A tyrosine on one strand of the target, a Cupin 2 conserved barrel domain protein, offers an aromatic ring amid a largely acidic surface. The starting antibody Fv gathers leucines and phenylalanines around that ring and meets nearby carboxylates with arginine and lysine.

Target sequence: MPDVTSLETLEEAPHAEVFEERTPRTVRLQLDADDRVPKHRHPESNVVIHLIDGAVDLTLGEEVFGLEPGDVVRFDGDQDVSPYAVEDSTALVVFAPKTDA

Starting design: VH: EVQLVQSGAEVKKPGASVKVSCKASGYTSTRLFMHWVRQAPGQGLEWIGGILPEFGTTKYRQKFQGRVTMTADTSTSTVYMELSSLRSEDTAVYYCARLYNDYRERIFIFGLLVWGQGTLVTVSS VL: DVQVTQSPSSLSASVGDRVTITCRSSQSSEDEGVFIEISWYLHKPGKAPQLLIYEVSKRASGVPDRFSGSGSGTDFTLTISSLQPEDFATYYCMQDFNGLRTFGQGTKVEIK

The predicted pose of the binder on its target:
């Protein structure tokens, strides 16, 4: 049976685990305007972010990229990553583990 | 270049209100909070709160909740901070300040880089 | 509310001295990558504050190399490697946590 979660039922912020299963790990990111997730790295993962609502300035390394609702971004987690909410924002984040050859 | 210009000094009596303005120039491509910070004589810097001009969203330090109101007029690129029920300890220089970004250069500075010149508010009986 | 404590409250120093100012937050880091952001400001009477360091360790444009920032967790440091005459001022750290900003009480650097 598949796991189904309605994102609106989640209570945790800024990060809420969408599923107990972590392969893949799926997180709802909820940021109030002017909030920022501090710089961190996910060296074991490729990362996908889907911006559902709001506006996010995503810092990757030393550059910032503006995201609008509907945007999907994919990047290597082995770099500095820091989303900043220009407005109240909701995003889905999926961590795809890197594999050995 | 972004520049913030504030309204002139004010003298008020206890119990009155004061409204300080902060007008941005070069503020065309960013939608960032405008913050307000004050310094009373002999005291340190104190963050009051901020406003997101496009939507009117505000965040206030709890100490000021109920006495401070921030508003914006996006047509003039101006934000306002109004402080009511003034007391002598509200005597201070009030600054507006904000973060800086430039999407063309892909630069984001997460610190209060841009400051107004300050507005002295004096509360005396 | 979050408390931010600077140390020392004041210091006397000579031109050329190495000066170290510390900033400690009452707020601890959280496991999910939410942590304390620190910026440092220089303030002289009659002038607006000036951003020196943001995101713990990044120098703002035009800030001389003698200024550096470091730290993690709840403990952060501003270092001036060789104090210059224009560096006699009051220094503030500021913590940004969940959109709320808190200044330390300030450190006054005076000429000895």
């Amino acid at each position: 049976m598949p796991d189904v979660t309605s994102l609106e039922t989640l209570e945790e912020a800024p990060h809420a685990e969408v599923f107990e299963e972590r392969t893949p790990r799926t997180v709802r990111l909820q940021l109030d305007a002017d909030d920022r997730v501090p710089k961190h790295r996910h060296p074991e993962s490729n990362v996908v972010i889907h911006l559902i609502d709001g506006a996010v300035d995503l810092t990757l390394g030393e550059e910032v990229f503006g995201l609008e609702p509907g945007d999907v971004v994919r990047f290597d987690g082995d770099q500095d990553v820091s989303p900043y909410a220009v407005e109240d924002s909701t995003a889905l984040v999926v961590f795809a583990p890197k594999t050995d050859a | 270049e972004v520049q913030l210009v504030q309204s002139g000094a004010e003298v008020k009596k206890p119990g009155a209100s004061v409204k300080v303005s902060c007008k941005a120039s070069g503020y065309t491509s960013t939608r960032l909070f405008m913050h307000w910070v004050r310094q009373a004589p002999g005291q340190g810097l104190e963050w009051i709160g901020g406003i997101l001009p496009e939507f009117g969203t505000t965040k206030y330090r709890q100490k000021f909740q109920g006495r401070v109101t921030m508003t914006a007029d996006t047509s003039t690129s101006t934000v306002y901070m109004e402080l009511s029920s003034l007391r002598s300890e509200d005597t201070a220089v009030y600054y507006c300040a904000r973060l800086y970004n430039d999407y063309r250069e892909r630069i984001f500075i997460f610190g209060l880089l841009v400051w107004g010149q300050g507005t002295l508010v004096t509360v005396s009986s | 509310d979050v408390q931010v404590t600077q140390s020392p409250s004041s210091l006397s120093a000579s031109v050329g001295d190495r000066v170290t100012i510390t900033c400690r937050s009452s707020q601890s880091s959280e496991d999910e990558g939410v942590f304390i952001e620190i910026s440092w400001y220089l303030h002289k009477p009659g002038k607006a504050p000036q951003l020196l360091i943001y995101e713990v360790s990044k120098r703002a444009s035009g800030v001389p190399d003698r200024f550096s920032g470091s730290g993690s967790g709840t403990d952060f440091t501003l270092t001036i490697s060789s104090l210059q005459p224009e560096d006699f001022a009051t220094y503030y750290c500021m913590q940004d946590f969940n959109g709320l900003r808190t200044f330390g009480q300030g450190t006054k650097v005076e000429i000895k």

All structures and outcomes here are computed, so prediction rather than experiment decides each verdict. Binder residues are marked HC (heavy chain) or LC (light chain), and unmarked residues, such as that tyrosine, Tyr84, belong to the target. Numbering is sequential along each chain.

## Step 1: HC Y103K and LC E32Q

HC Tyr103 lies against Asp57 and hydrogen bonds to it, while LC Glu32 has no lasting target contact. Does replacing them with lysine and glutamine strengthen or weaken the complex?

Result: The prediction is a much weaker complex, and both replacements are dropped. The variant cannot be placed reliably on the target. A flexible lysine may be a poor substitute for a ring that positions a hydroxyl, though either replacement could be responsible.

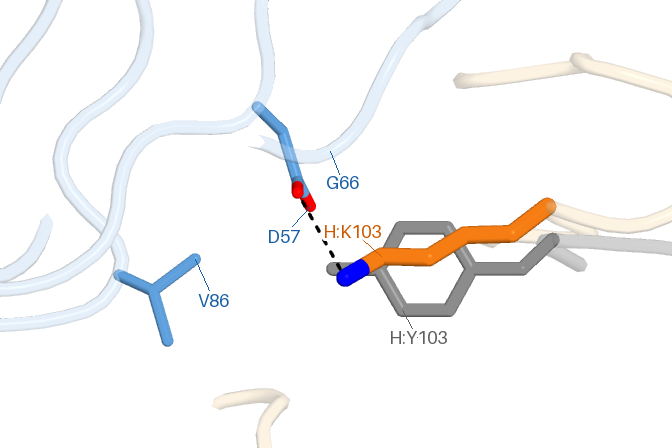
HC Y103K near Asp57, Gly66 and Val86, with the old side chain gray, the new one orange and target residues blue. Only one of the repeated predictions is pictured each time, with dashes for its possible hydrogen bonds; the discussion ignores those that don't recur across predictions.

## Step 2: HC F110E

HC Phe110, in CDR-H3, rests against Arg36 and Tyr84. With glutamate here, which way does binding move?

Result: Predicted binding falls steeply, so phenylalanine stays. No dependable pose emerges. Glutamate could in principle pair with Arg36, but losing the ring and burying a charge beside Tyr84 probably costs more.

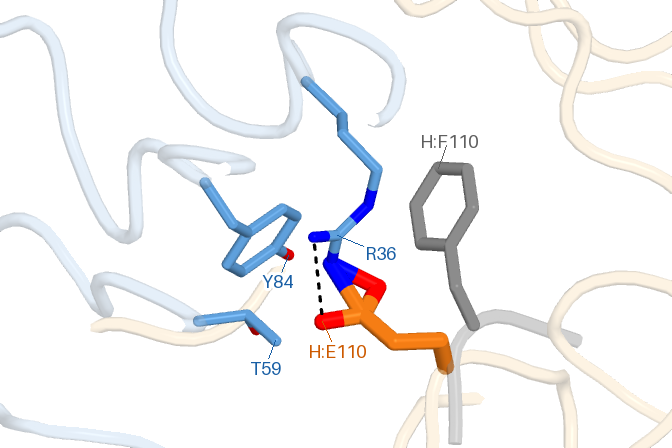
HC F110E with Arg36, Thr59 and Tyr84.

## Step 3: HC F33I

HC Phe33, in CDR-H1, covers the loop residues Ala33 and Asp34. Is an isoleucine variant worth making for tighter binding?

Result: No, it is expected to bind far worse and is set aside. Its position on the target is uncertain. Hydrophobicity alone seems insufficient, perhaps because a branched side chain cannot lie along the loop as a flat ring does.

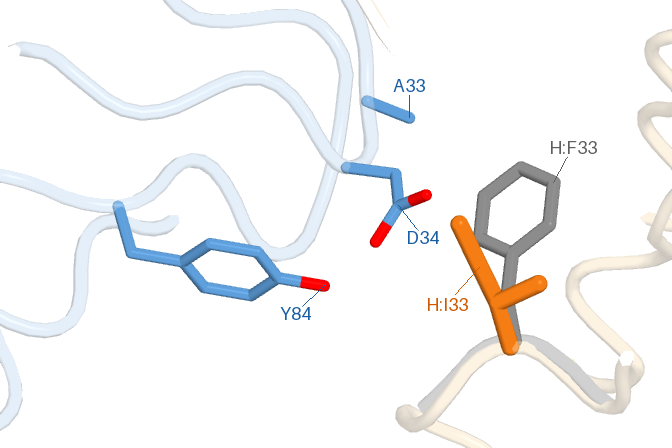
HC F33I, laid onto the earlier design's pose, with Ala33, Asp34 and Tyr84.

## Step 4: HC R106K and LC N98R

HC Arg106 contacts Phe65, forms a salt bridge with Glu63 and shares a backbone hydrogen bond with Val64. LC Asn98 only grazes Asp35. Do lysine and arginine, respectively, strengthen or weaken the complex?

Result: Neither, by prediction, and the starting design stands. HC Lys106 keeps the packing and backbone bond but loses the salt bridge. LC Arg98 settles against Asp35, which loses its bonds to HC Lys59 and LC Gly99. Gains and losses may cancel.

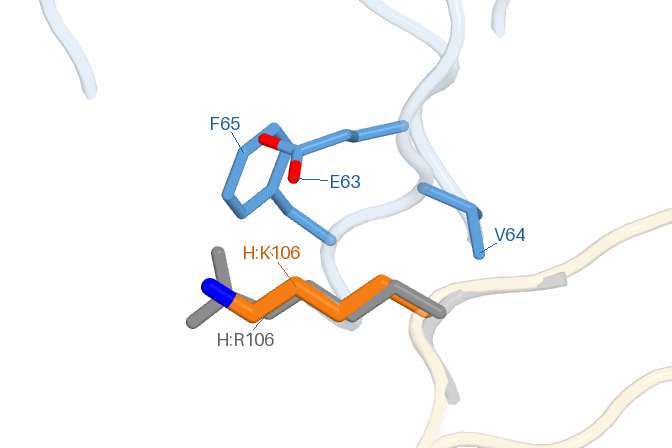
HC R106K beside Glu63, Val64 and Phe65.

## Step 5: HC F55S

HC Phe55, in CDR-H2, leans on the loop residue Glu87. In which direction does serine shift binding?

Result: Computed binding is about unchanged, and the variant is not kept. Serine makes no consistent contact, and HC Glu54 now sits near the like charge of Glu87. The ring apparently contributes little.

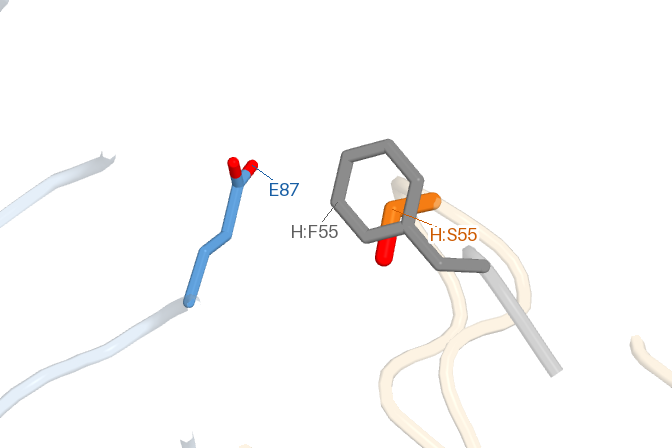
HC F55S next to Glu87.

## Step 6: HC F55S and LC N98K

The same serine replaces the ring on Glu87, now with lysine replacing LC Asn98 at the edge of Asp35. Is this pair worth synthesizing?

Result: Likely yes. Predicted binding improves, making this the best design so far. LC Lys98 contacts Asp32 and makes a backbone hydrogen bond to Asp35. HC Ser55 and HC Thr57 hydrogen bond to Glu87, HC His35 bonds to Asp34, and HC Leu52 meets Val86, although Asp35 again loses its earlier partners. Since serine alone is neutral, the lysine seems to matter, by itself or in combination, plausibly because it suits this acidic loop.

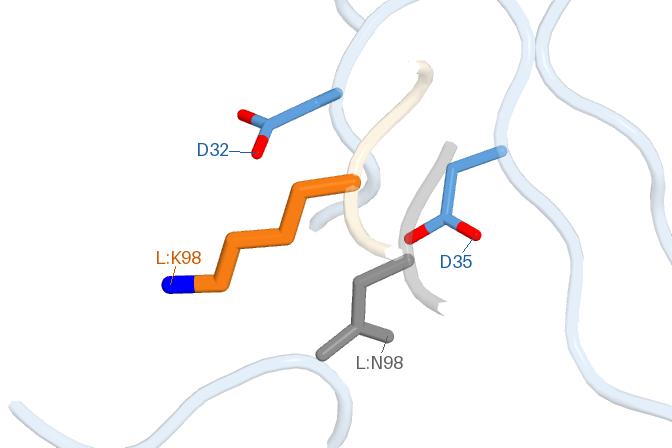
LC N98K with Asp32 and Asp35.

## Step 7: HC K59I and LC R101K

HC Lys59 touches Ala33 and hydrogen bonds to its backbone, while LC Arg101 forms a salt bridge with Asp34. Is the complex stronger or weaker with isoleucine and lysine in their places?

Result: Far weaker, as modelled, so neither is carried forward. No trustworthy pose is found. Isoleucine's side chain cannot donate a hydrogen bond, and lysine lacks arginine's forked geometry. Either could loosen the hold on this loop.

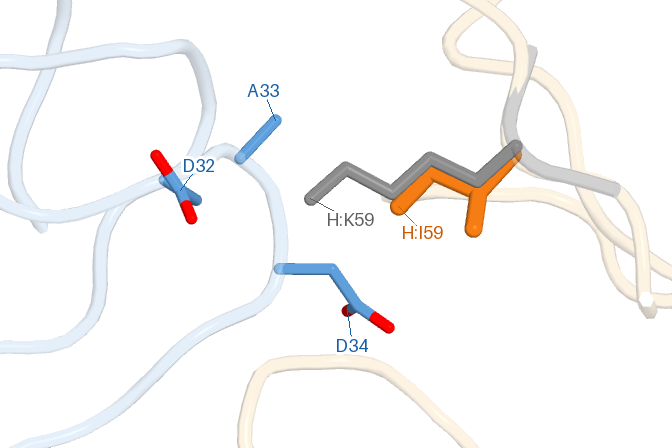
HC K59I beside Asp32, Ala33 and Asp34.

## Step 8: LC G33N

LC Gly33, in CDR-L1, just brushes His15. Does asparagine move binding up or down?

Result: Up, in the prediction, and this becomes the best design so far. Asparagine lies along Ala13, Pro14 and His15, hydrogen bonding to the backbones of Ala13 and His15 and to the histidine side chain. LC Phe35 gains contact with Pro14, His15 and Val37. The amide probably secures a stretch that glycine could hardly reach.

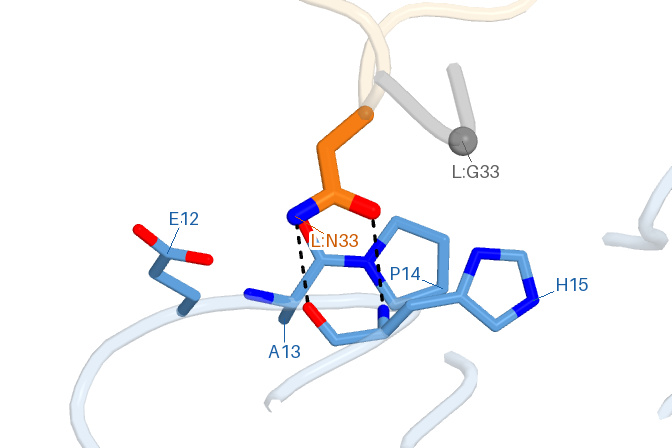
LC G33N with Glu12, Ala13, Pro14 and His15.

## Step 9: HC F108L

HC Phe108 sits against the strand residues Val64 and Tyr84. Would a leucine variant be worth making?

Result: No, it is predicted to bind worse, and phenylalanine remains. Leucine touches Asp57 and Val64 but misses Tyr84. HC Leu99 also leaves Tyr84, and HC His35 loses its bond to Asp34. The larger ring may help organize the cluster around the tyrosine.

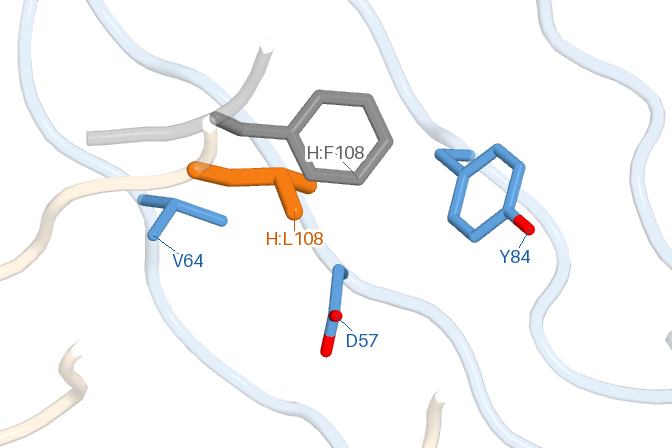
HC F108L among Asp57, Val64 and Tyr84.

## Step 10: HC R106G

HC Arg106 lies across Glu63 and Phe65, pairing with the glutamate's charge. Does removing its side chain strengthen or weaken the complex?

Result: It strengthens the modelled complex, giving a new best design so far. Glycine only skims Glu62, Glu63 and Val64. HC Leu32 gains contact with Tyr84, and HC Tyr103 takes over from HC Phe108 against Val64. The local contacts do not explain the gain, though glycine may let CDR-H3 settle more comfortably.

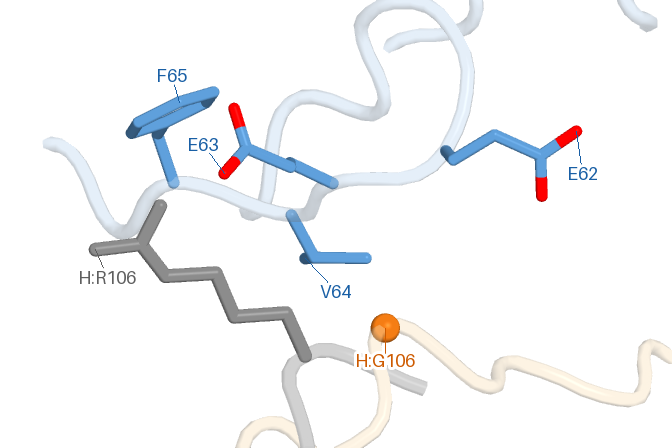
HC R106G with Glu62, Glu63, Val64 and Phe65.

## Step 11: HC E54R

HC Glu54 has no stable partner on this acidic target. Which way does reversing its charge move binding?

Result: Neither way appreciably, by computation, so the replacement is left out. Arginine forms salt bridges with Glu68 and Glu87, but HC Ser55 and HC Thr57 lose their hydrogen bonds to Glu87. One set of polar contacts seems simply to displace another.

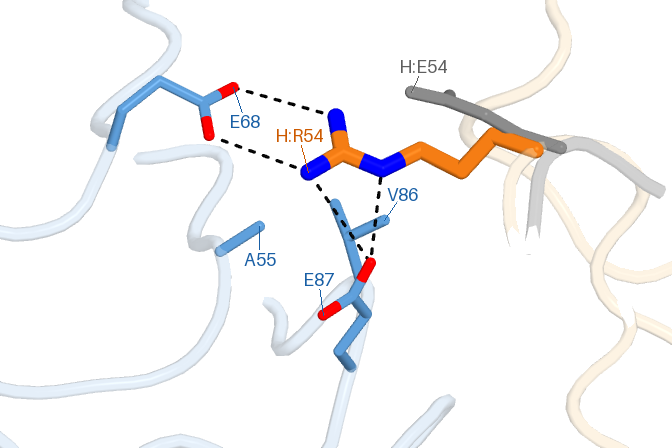
HC E54R near Ala55, Glu68, Val86 and Glu87.

## Step 12: HC F33K

HC Phe33 still covers Ala33 and Asp34. Is a variant offering lysine to that aspartate worth synthesizing?

Result: No, expected binding is far worse, and the ring is retained. The variant has no convincing pose. With isoleucine also failing, this position appears to depend on aromatic shape more than on charge or hydrophobicity alone.

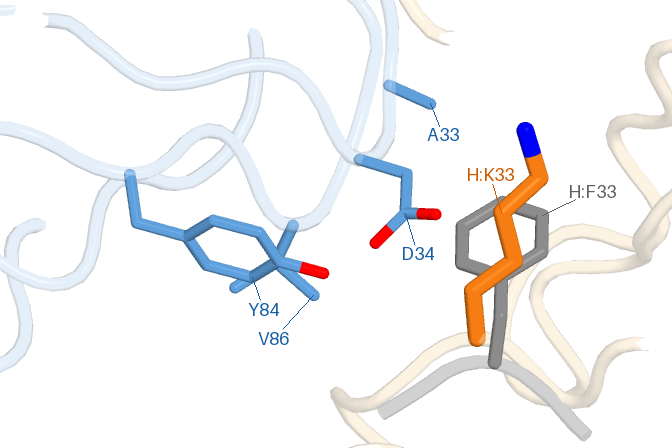
HC F33K with Ala33, Asp34, Tyr84 and Val86.

## Step 13: HC F108D

HC Phe108 now rests on Tyr84 alone. Does aspartate tighten or loosen the complex?

Result: It loosens the predicted complex and is discarded. Aspartate leaves Tyr84 and scarcely reaches Thr59, while LC Arg101 loses a hydrogen bond to the Asp34 backbone. As with leucine, lost contact with the tyrosine is a likely cause.

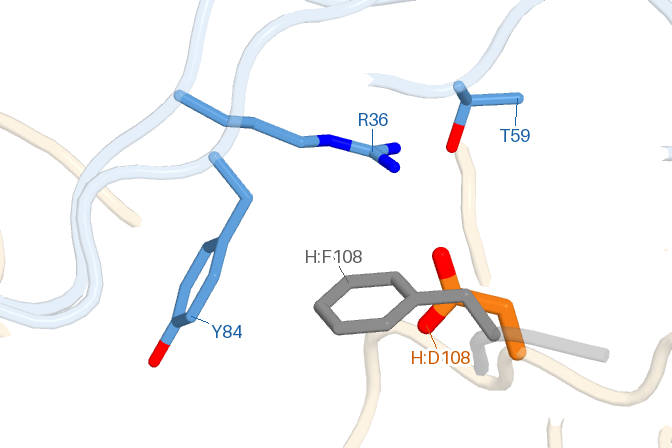
HC F108D near Arg36, Thr59 and Tyr84.

## Step 14: HC R31Y and LC F35R

HC Arg31 forms salt bridges with Asp57 and Glu68 and touches Val86. LC Phe35 nestles among Pro14, His15, Val37 and Pro38. With tyrosine and arginine, respectively, does binding rise or fall?

Result: Computed binding falls sharply, and the pair is rejected. There is no reliable pose to inspect. One replacement removes a charge facing acids and the other puts a charge into a mostly nonpolar patch, so either or both may be to blame.

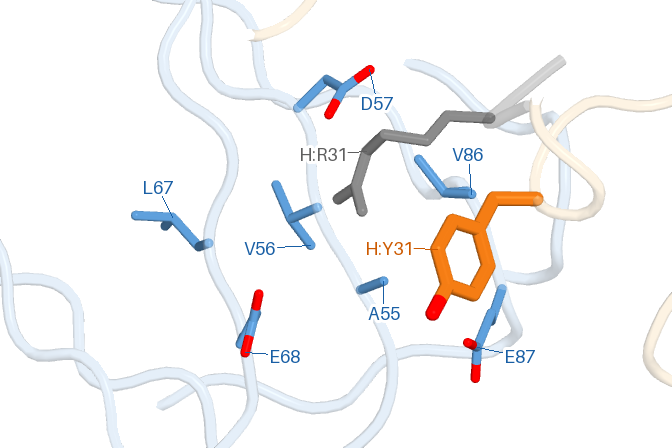
HC R31Y with neighbours including Asp57, Glu68, Val86 and Glu87.

## Step 15: HC R31L and HC F108M

Leucine replaces HC Arg31, the partner of Asp57 and Glu68, and methionine replaces HC Phe108 on Tyr84. Is this variant worth making for tighter binding?

Result: No, it is predicted to bind far worse and is not adopted. The binder shifts, leaving HC Leu31 without a regular contact. Methionine reaches Val64 and Tyr84, but HC Leu32 loses Tyr84 and HC Ser55 loses Glu87. New contacts, including a salt bridge from HC Lys59 to Asp35, do not appear to compensate. Losing the arginine's salt bridges may cause the shift, but the two replacements cannot be separated.

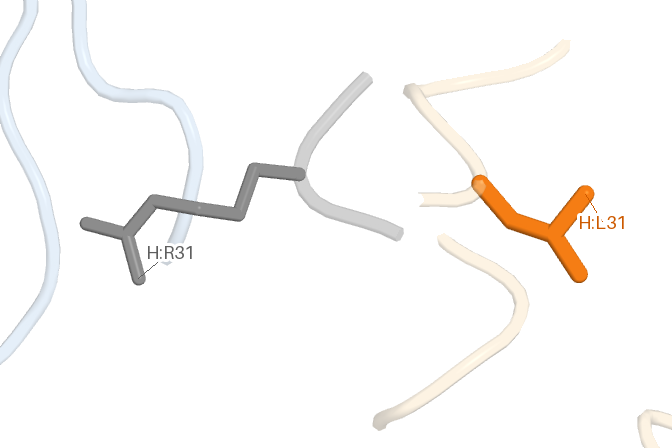
HC R31L, with the old binder laid onto the new pose and no target residue close enough to draw.

## The resulting design

The best design overall comes from step 10 and carries HC F55S, HC R106G, LC G33N and LC N98K. Its predicted binding is far better than that of the starting design, and its interface is modelled with confidence.

Final design: VH: EVQLVQSGAEVKKPGASVKVSCKASGYTSTRLFMHWVRQAPGQGLEWIGGILPESGTTKYRQKFQGRVTMTADTSTSTVYMELSSLRSEDTAVYYCARLYNDYREGIFIFGLLVWGQGTLVTVSS VL: DVQVTQSPSSLSASVGDRVTITCRSSQSSEDENVFIEISWYLHKPGKAPQLLIYEVSKRASGVPDRFSGSGSGTDFTLTISSLQPEDFATYYCMQDFKGLRTFGQGTKVEIK

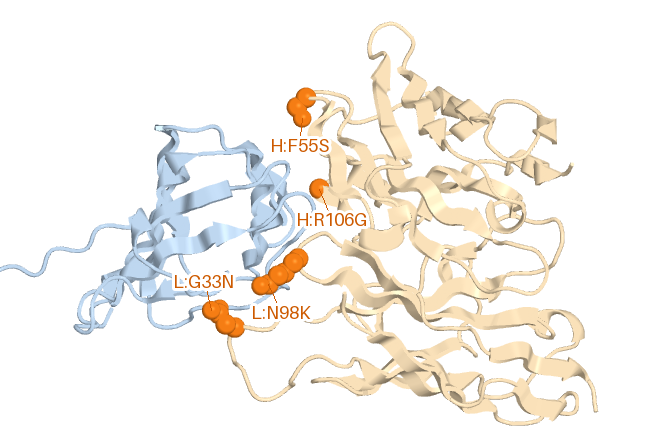
The whole final complex, with the target pale blue, the binder pale orange and side chains that differ from the start as orange spheres.

## What does this target want?

The predictions favor aromatic rings at the core: HC Phe108 and HC Phe110 against Tyr84, and HC Phe33 over Ala33 and Asp34. Around them, they favor an amide at LC 33 for the stretch from Ala13 to His15, and lysine at LC 98 by Asp32 together with serine at HC 55 by Glu87. At HC 106, glycine is preferred to arginine despite the lost salt bridge.

HC Arg31, HC Lys59, HC Tyr103, LC Phe35 and LC Arg101 also look worth keeping, although that evidence comes only from paired replacements. The predictions argue against trading core rings for aliphatic or charged side chains, and against assuming that more positive charge will help just because the target is acidic.